The target was the UPF0669 protein C6orf120 homolog from Macaca fascicularis.

Target sequence: DEEEVPEEWVLLHVVQGQIGAGNYSYLRLNHEGKIVLRMRSLKGDADLYVSASSLHPSFDDYELQSATCGPDAVSIPAHFRRPVGIGVYGHPSHLESEFEMKVYYDGTVEQHPFGEAAYPADGADAGQKHARAPEDASQEEESVLWTILISVLKLVLEILF

Starting binder: DEERRREREALIERFRIMTRSTKAMKMRILDRMEEAVERGASREEIERLFRFFINLVKKYIFHAREFIRQIRALQ

This is the structural model for those sequences.
Amino acid sequence: DEEEVPEEWVLLHVVQGQIGAGNYSYLRLNHEGKIVLRMRSLKGDADLYVSASSLHPSFDDYELQSATCGPDAVSIPAHFRRPVGIGVYGHPSHLESEFEMKVYYDGTVEQHPFGEAAYPADGADAGQKHARAPEDASQEEESVLWTILISVLKLVLEILF
Amino acid sequence: DEERRREREALIERFRIMTRSTKAMKMRILDRMEEAVERGASREEIERLFRFFINLVKKYIFHAREFIRQIRALQ
């Protein structure tokens, strides 16, 4: 059951580890260039969080993430400042998780004269920044909507579960 | 047979533990969201918490379906 990867990718390293529910295992990436992380859970359910700004990324503090129920993959752009923090998270759905992560170097050469840096991301679902146009939506309305939603969800969880 | 029964019972127990663990975490995340709303935290902070809550729901559903499939295979 070998994983199908492009021929241009060079396998640099294979990392295996174990994590308890809700805990993290942290790794640092020092290798330059475009790096692709491919992870699968041998047992349990492990998720992947990545950050160039923190060496301890988490489910609420990341720049890139992959949190599927199956294999996870994240492409780390060459322009991310090294070292890049990598967090492997043991999802609370399982008491213990085991993961295998393959670290690939993407051998596709890209020119970086200058203007090319505009296009970093492919790969996994990136954490989004909603920066821009601050339509000043009523903060009171939004707060009320969240409060109602949270109350309903709590009620559903308490009654149904 | 006895071995199949023990395997079935072990599977049911693992699912019960998973259900309790994810419910507890769901409630904790909702509490954190409520506190963030009361504190006037940024929209982005609240949305990140909600995204994780939805992930807890999606993963529970996925693993529950897998559990059902496994139980049926033992009958």
């Amino acid at each position: 059951d070998e994983e199908e990867v492009p021929e241009e990718w060079v396998l640099l390293h294979v990392v295996q580890g174990q994590i308890g529910a809700g805990n993290y295992s942290y790794l640092r990436l020092n290798h330059e260039g475009k790096i692709v992380l491919r992870m699968r859970s041998l047992k349990g359910d492990a998720d992947l969080y990545v950050s160039a700004s923190s060496l301890h990324p988490s489910f609420d503090d990341y720049e890139l993430q992959s949190a599927t129920c199956g294999p996870d993959a994240v492409s780390i752009p060459a322009h991310f400042r090294r070292p890049v923090g990598i967090g492997v998270y043991g999802h609370p759905s399982h008491l213990e998780s085991e993961f295998e992560m393959k670290v690939y170097y993407d051998g596709t050469v890209e020119q970086h004269p200058f203007g090319e840096a505009a296009y970093p991301a492919d790969g996994a679902d990136a954490g989004q920044k909603h920066a821009r146009a601050p339509e000043d939506a009523s903060q009171e309305e939004e707060s009320v909507l969240w409060t109602i939603l949270i109350s309903v969800l709590k009620l559903v969880l308490e009654i149904l579960f | 047979d006895e071995e199949r029964r023990r395997e079935r019972e072990a599977l049911i127990e693992r699912f019960r533990i998973m259900t309790r663990s994810t419910k507890a975490m769901k409630m904790r995340i909702l509490d954190r969201m409520e506190e963030a709303v009361e504190r006037g935290a940024s929209r982005e902070e609240i949305e990140r918490l909600f995204r994780f809550f939805i992930n807890l729901v999606k993963k529970y559903i996925f693993h529950a379906r897998e559990f059902i499939r496994q139980i049926r295979a033992l009958q």

All structures and binding effects described here were computed, not measured.

The first step, F67L, replaced a residue on the binder's second helix that had no lasting contact with the target. The complex was predicted to form more readily, and this became the working design. L67 only grazed target S93, too little to explain the gain. Elsewhere, binder R32 settled against target F59, while binder R48 left target D60.

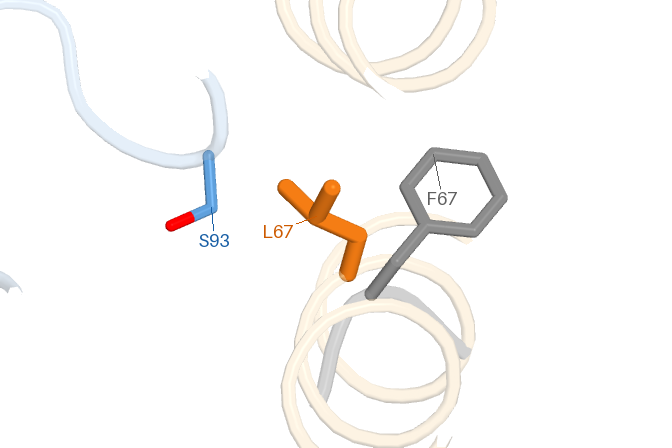
F67L near target S93, with the old side chain gray, the new one orange and target residues blue. Throughout, dashed lines are the polar contacts of just the one model drawn; only those that persist from model to model count as bonds in the text.

Step two combined R43D/R48Q/L49E/F52N on the second helix. Binder R43 had formed a salt bridge with target E142, R48 had no stable partner, L49 had brushed target Y62, and F52 had rested against target Y49, F59, Y62 and Q65. The replacements likely made binding neither tighter nor looser, and were dropped. The binder shifted, with D43 hydrogen-bonding to target S143 and T147, and N52 to target Y62 and Q65; Q48 and E49 made little or no contact. The new polar bonds may have offset the lost aromatic packing.

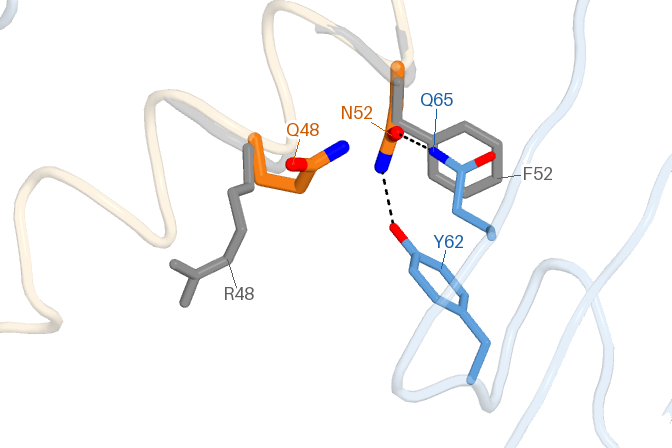
F52N and R48Q with target Y62 and Q65.

Step three tried R14Y/M27E on the first helix. R14 had hydrogen-bonded to the backbone of target P92 and touched S93 and L95, while M27 had lain against target K154, L157 and E158. The pair was predicted to reduce affinity sharply and was discarded. No reliable pose emerged, so the new contacts were unknown and neither replacement could be singled out.

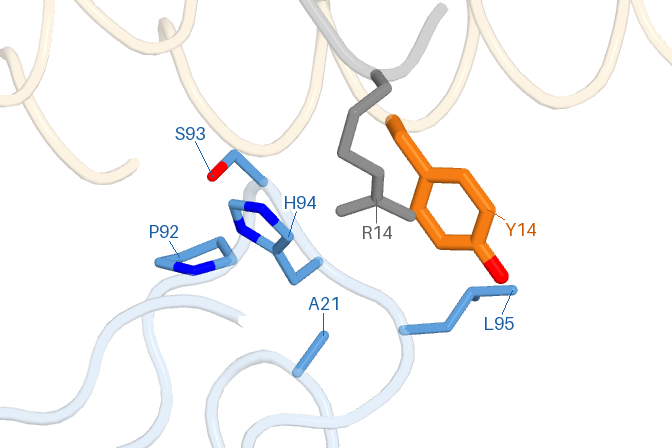
R14Y with target A21, P92, S93, H94 and L95.

Step four, F62K, changed a second-helix residue with no persistent target contact. The complex was expected to form less readily, so F62 stayed. K62 reached target C69, while binder K59 lost its packing against target T68. A second positive charge one turn from K59 may have disturbed that neighbor.

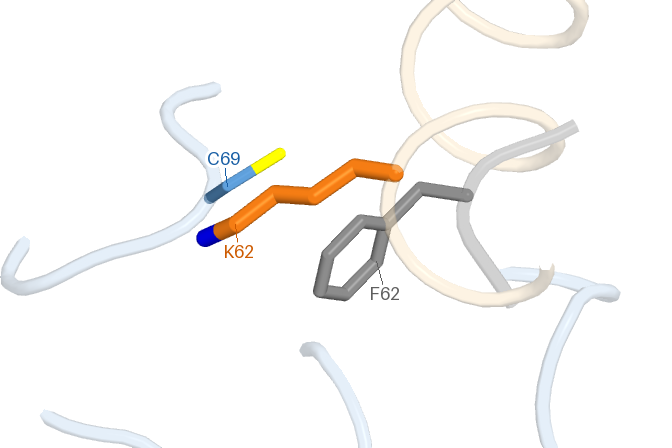
F62K with target C69.

Step five was H63Y, on the same helix. The histidine had hydrogen-bonded to target D45 and S93 and leaned on H91. Modelled binding was about as tight as before, and the working design stood. Tyrosine kept the bond to target D45, lost the one to S93, and added contact with C69 and H94, apparently an even trade.

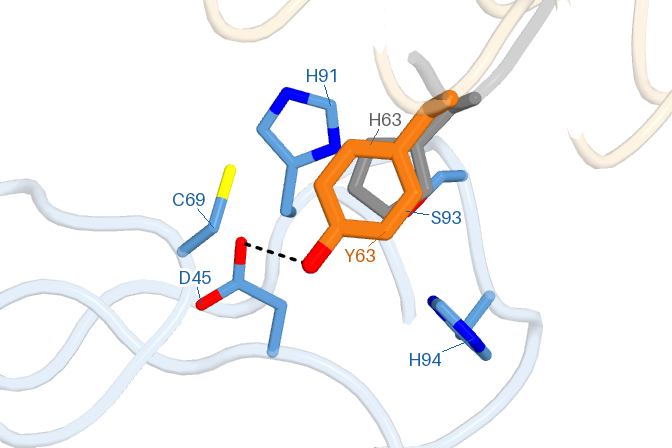
H63Y with target D45, C69, H91, S93 and H94.

Step six, M27R/F52R, changed the methionine beside target K154, L157 and E158 and the phenylalanine among target Y49, F59, Y62 and Q65. It was predicted to reduce affinity and was not kept. R27 still touched target L157 but sat near the positive K154. R52 hydrogen-bonded to target Y62 and the F59 backbone, and binder R32 lost its salt bridge to target D60. Charge repulsion and reduced packing could both have contributed.

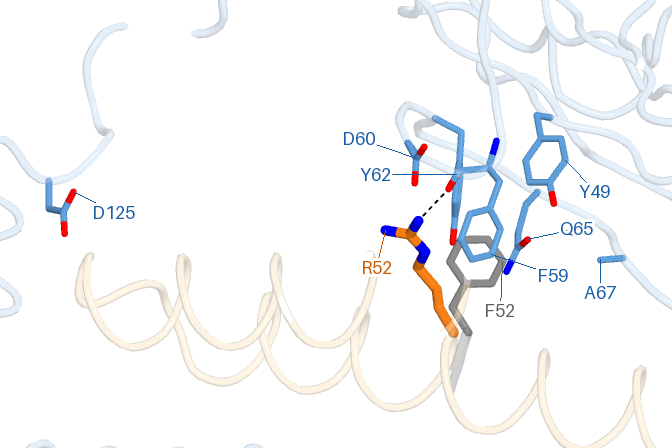
F52R with target Y49, F59, D60, Y62 and Q65.

Step seven, R43N/H63Y, replaced the arginine paired with target E142 and the histidine bonded to target D45 and S93. The complex was predicted to form far less readily, and both replacements were set aside. N43 hydrogen-bonded to target E142 and W146, and Y63 to target D45. Since H63Y alone had been neutral, suspicion fell on R43N or the combination. The missing salt bridge was an incomplete explanation, because step two had lost it without a net penalty.

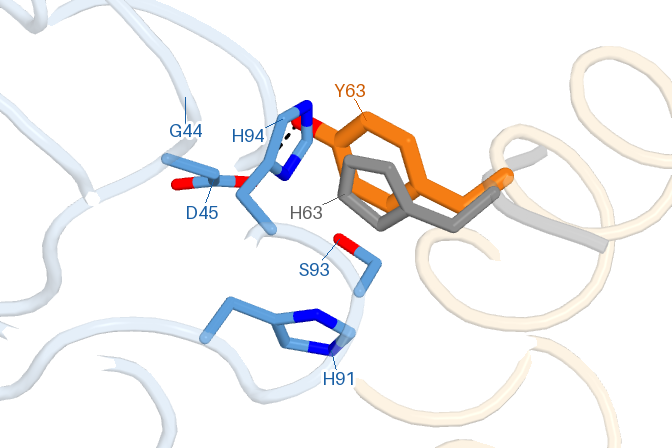
H63Y with target G44, D45, H91, S93 and H94.

Step eight introduced M27R/E34Y/R39M/F50D. On the first helix, M27 had touched target K154, L157 and E158, E34 had met target I150 and paired with K154, and R39 had no regular partner. On the second, F50 had covered target W146 and L149. The result was likely neither a tighter nor a looser binder, and was not adopted. The pose moved: D50 touched target I148 and hydrogen-bonded to S151, Y34 skimmed target L149 and V152, and R27 and M39 held no lasting contact. That rearrangement may have accommodated a charge at a formerly hydrophobic position.

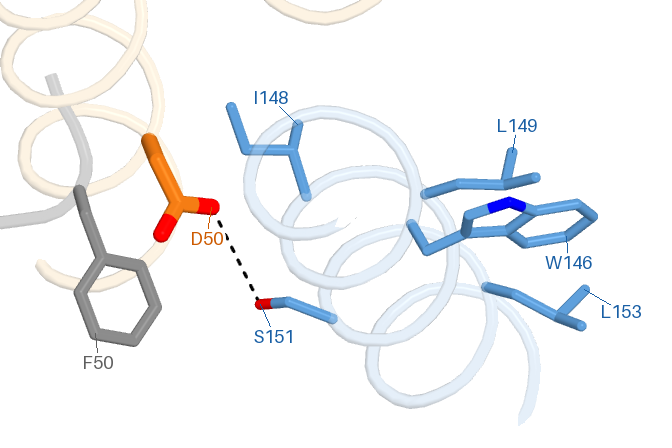
F50D with target W146, I148, L149, S151 and L153.

Step nine made K26W/M33L on the first helix, where K26 had touched target L157 and M33 had touched target W146 and I150. The pair was predicted to enhance affinity and entered the working design. W26 spanned target L157 and F161, while L33 kept methionine's partners. Broader hydrophobic contact at position 26 was a plausible reason, though neither replacement was tested alone.

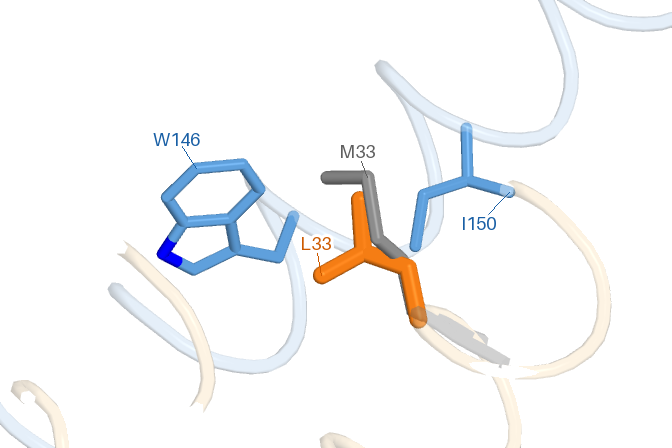
M33L with target W146 and I150.

Step ten, H63S, returned to the histidine among target D45, H91 and S93. The complex was computed to form less readily, so H63 remained. Serine scarcely reached those residues and made neither of the hydrogen bonds, suggesting it was too short for the site.

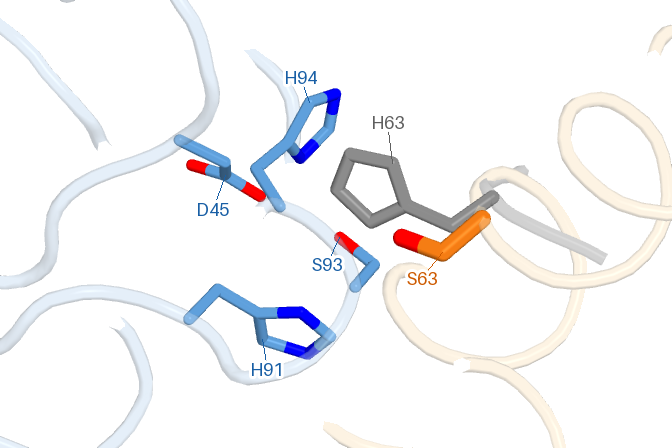
H63S with target D45, H91, S93 and H94.

Step eleven tested F52N alone, replacing a ring that now touched target Y49, F59, Y62, Q65 and A67. This likely made a looser binder and was dropped. N52 hydrogen-bonded to target Y62 and the F59 backbone but packed only against Y62. Those bonds apparently could not make up for a ring nestled among aromatic side chains.

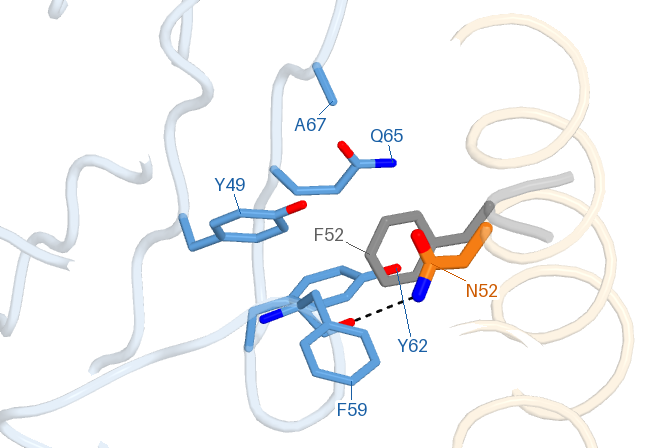
F52N with target Y49, F59, Y62, Q65 and A67.

Step twelve combined T19R/W26L/L33M/R43D. First-helix T19 had touched target F161, W26 target L157 and F161, and L33 target W146 and I150; R43 had paired with target E142. The set was predicted to enhance affinity and became the working design. R19 kept the contact with target F161 and hydrogen-bonded to the L160 backbone. L26 retained target L157, M33 kept both partners, and binder T22, L30 and E47 gained contact with target F161, I150 and W146, respectively. These additions may have outweighed placing D43 near the negative target E142, but no single replacement could be credited.

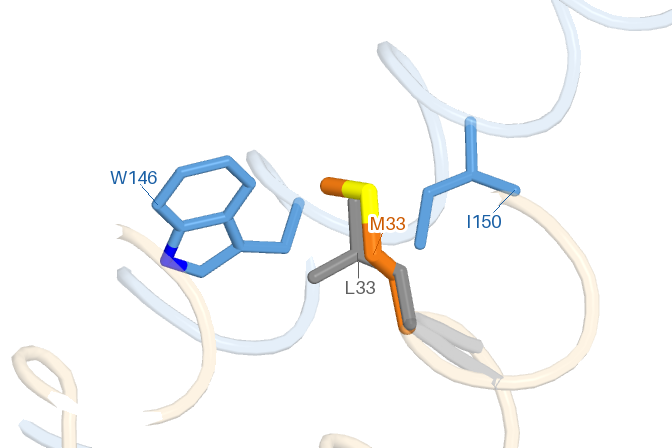
L33M with target W146 and I150.

Step thirteen applied F52N to this new background, where the ring had the same partners as in step eleven. The complex was predicted to form less readily, and F52 was retained. N52 bonded to the target F59 backbone and touched Y62, while binder R32 lost its hold on target F59. Lost aromatic packing again seemed the likely cause.

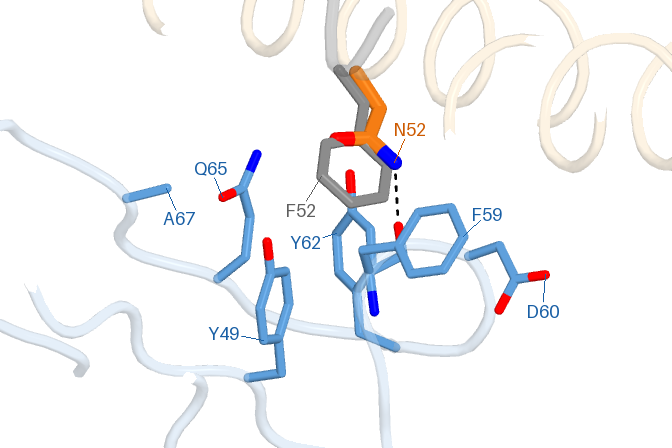
F52N with target Y49, F59, D60, Y62, Q65 and A67.

Step fourteen tried K23L/M25Y/M27A/I46Y. On the first helix, K23 had bonded to the backbone of target F161, M25 had touched target F59 and Y89, and M27 target K154, L157 and E158. Second-helix I46 had met target W146. The modelled binder was far looser and was discarded. L23 touched target L157 and F161 without the hydrogen bond, and A27 hardly reached target L157. Both tyrosines kept their predecessors' partners, with Y25 adding a hydrogen bond to target Y89. The losses at positions 23 and 27 were possible causes, neither of them isolated.

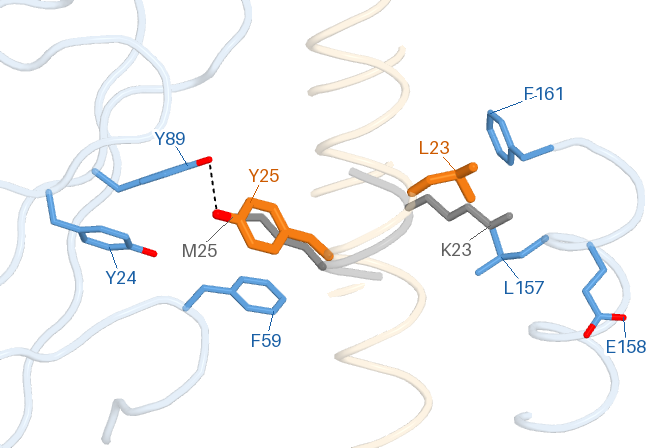
M25Y and K23L with target Y24, F59, Y89, L157, E158 and F161.

The best design came from step twelve. It differed from the start by T19R/K26L/R43D/F67L and was predicted to bind far better, with a confidently modelled interface.

Final binder: DEERRREREALIERFRIMRRSTKAMLMRILDRMEEAVERGASDEEIERLFRFFINLVKKYIFHARELIRQIRALQ

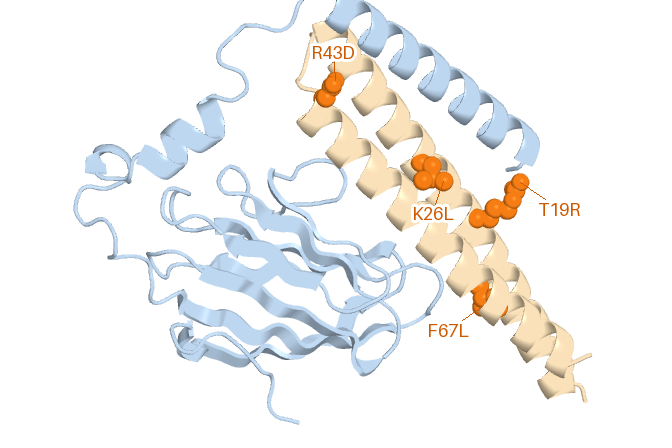
The final complex, with the target pale blue, the binder pale orange and side chains that differ from the start as orange spheres.

Overall, the predictions favored a binder covering three areas. Along the target's helix and tail, from W146 to F161, they favored hydrophobic side chains at binder positions 26, 27, 30, 33, 46, 50 and 53. At the edges, binder R19 and K23 bonded to the target backbone, and D31 and E34 paired with target K154. The target's aromatic patch around F59 and Y62 was met by binder M25, I29 and, with the clearest evidence, a phenylalanine at 52. At the target's loops, binder R14 reached P92, K59 supplied a positive charge for target D45 and D47, and position 63 did best with a hydrogen-bonding ring, histidine or tyrosine. Many of these roles rested on modelled contacts alone.

The predictions also preferred leucine to phenylalanine at binder position 67. They argued against F62K, H63S and R43N alongside H63Y, and against replacing M27 or putting a polar residue at 52, changes that broke even only in combinations that shifted the pose.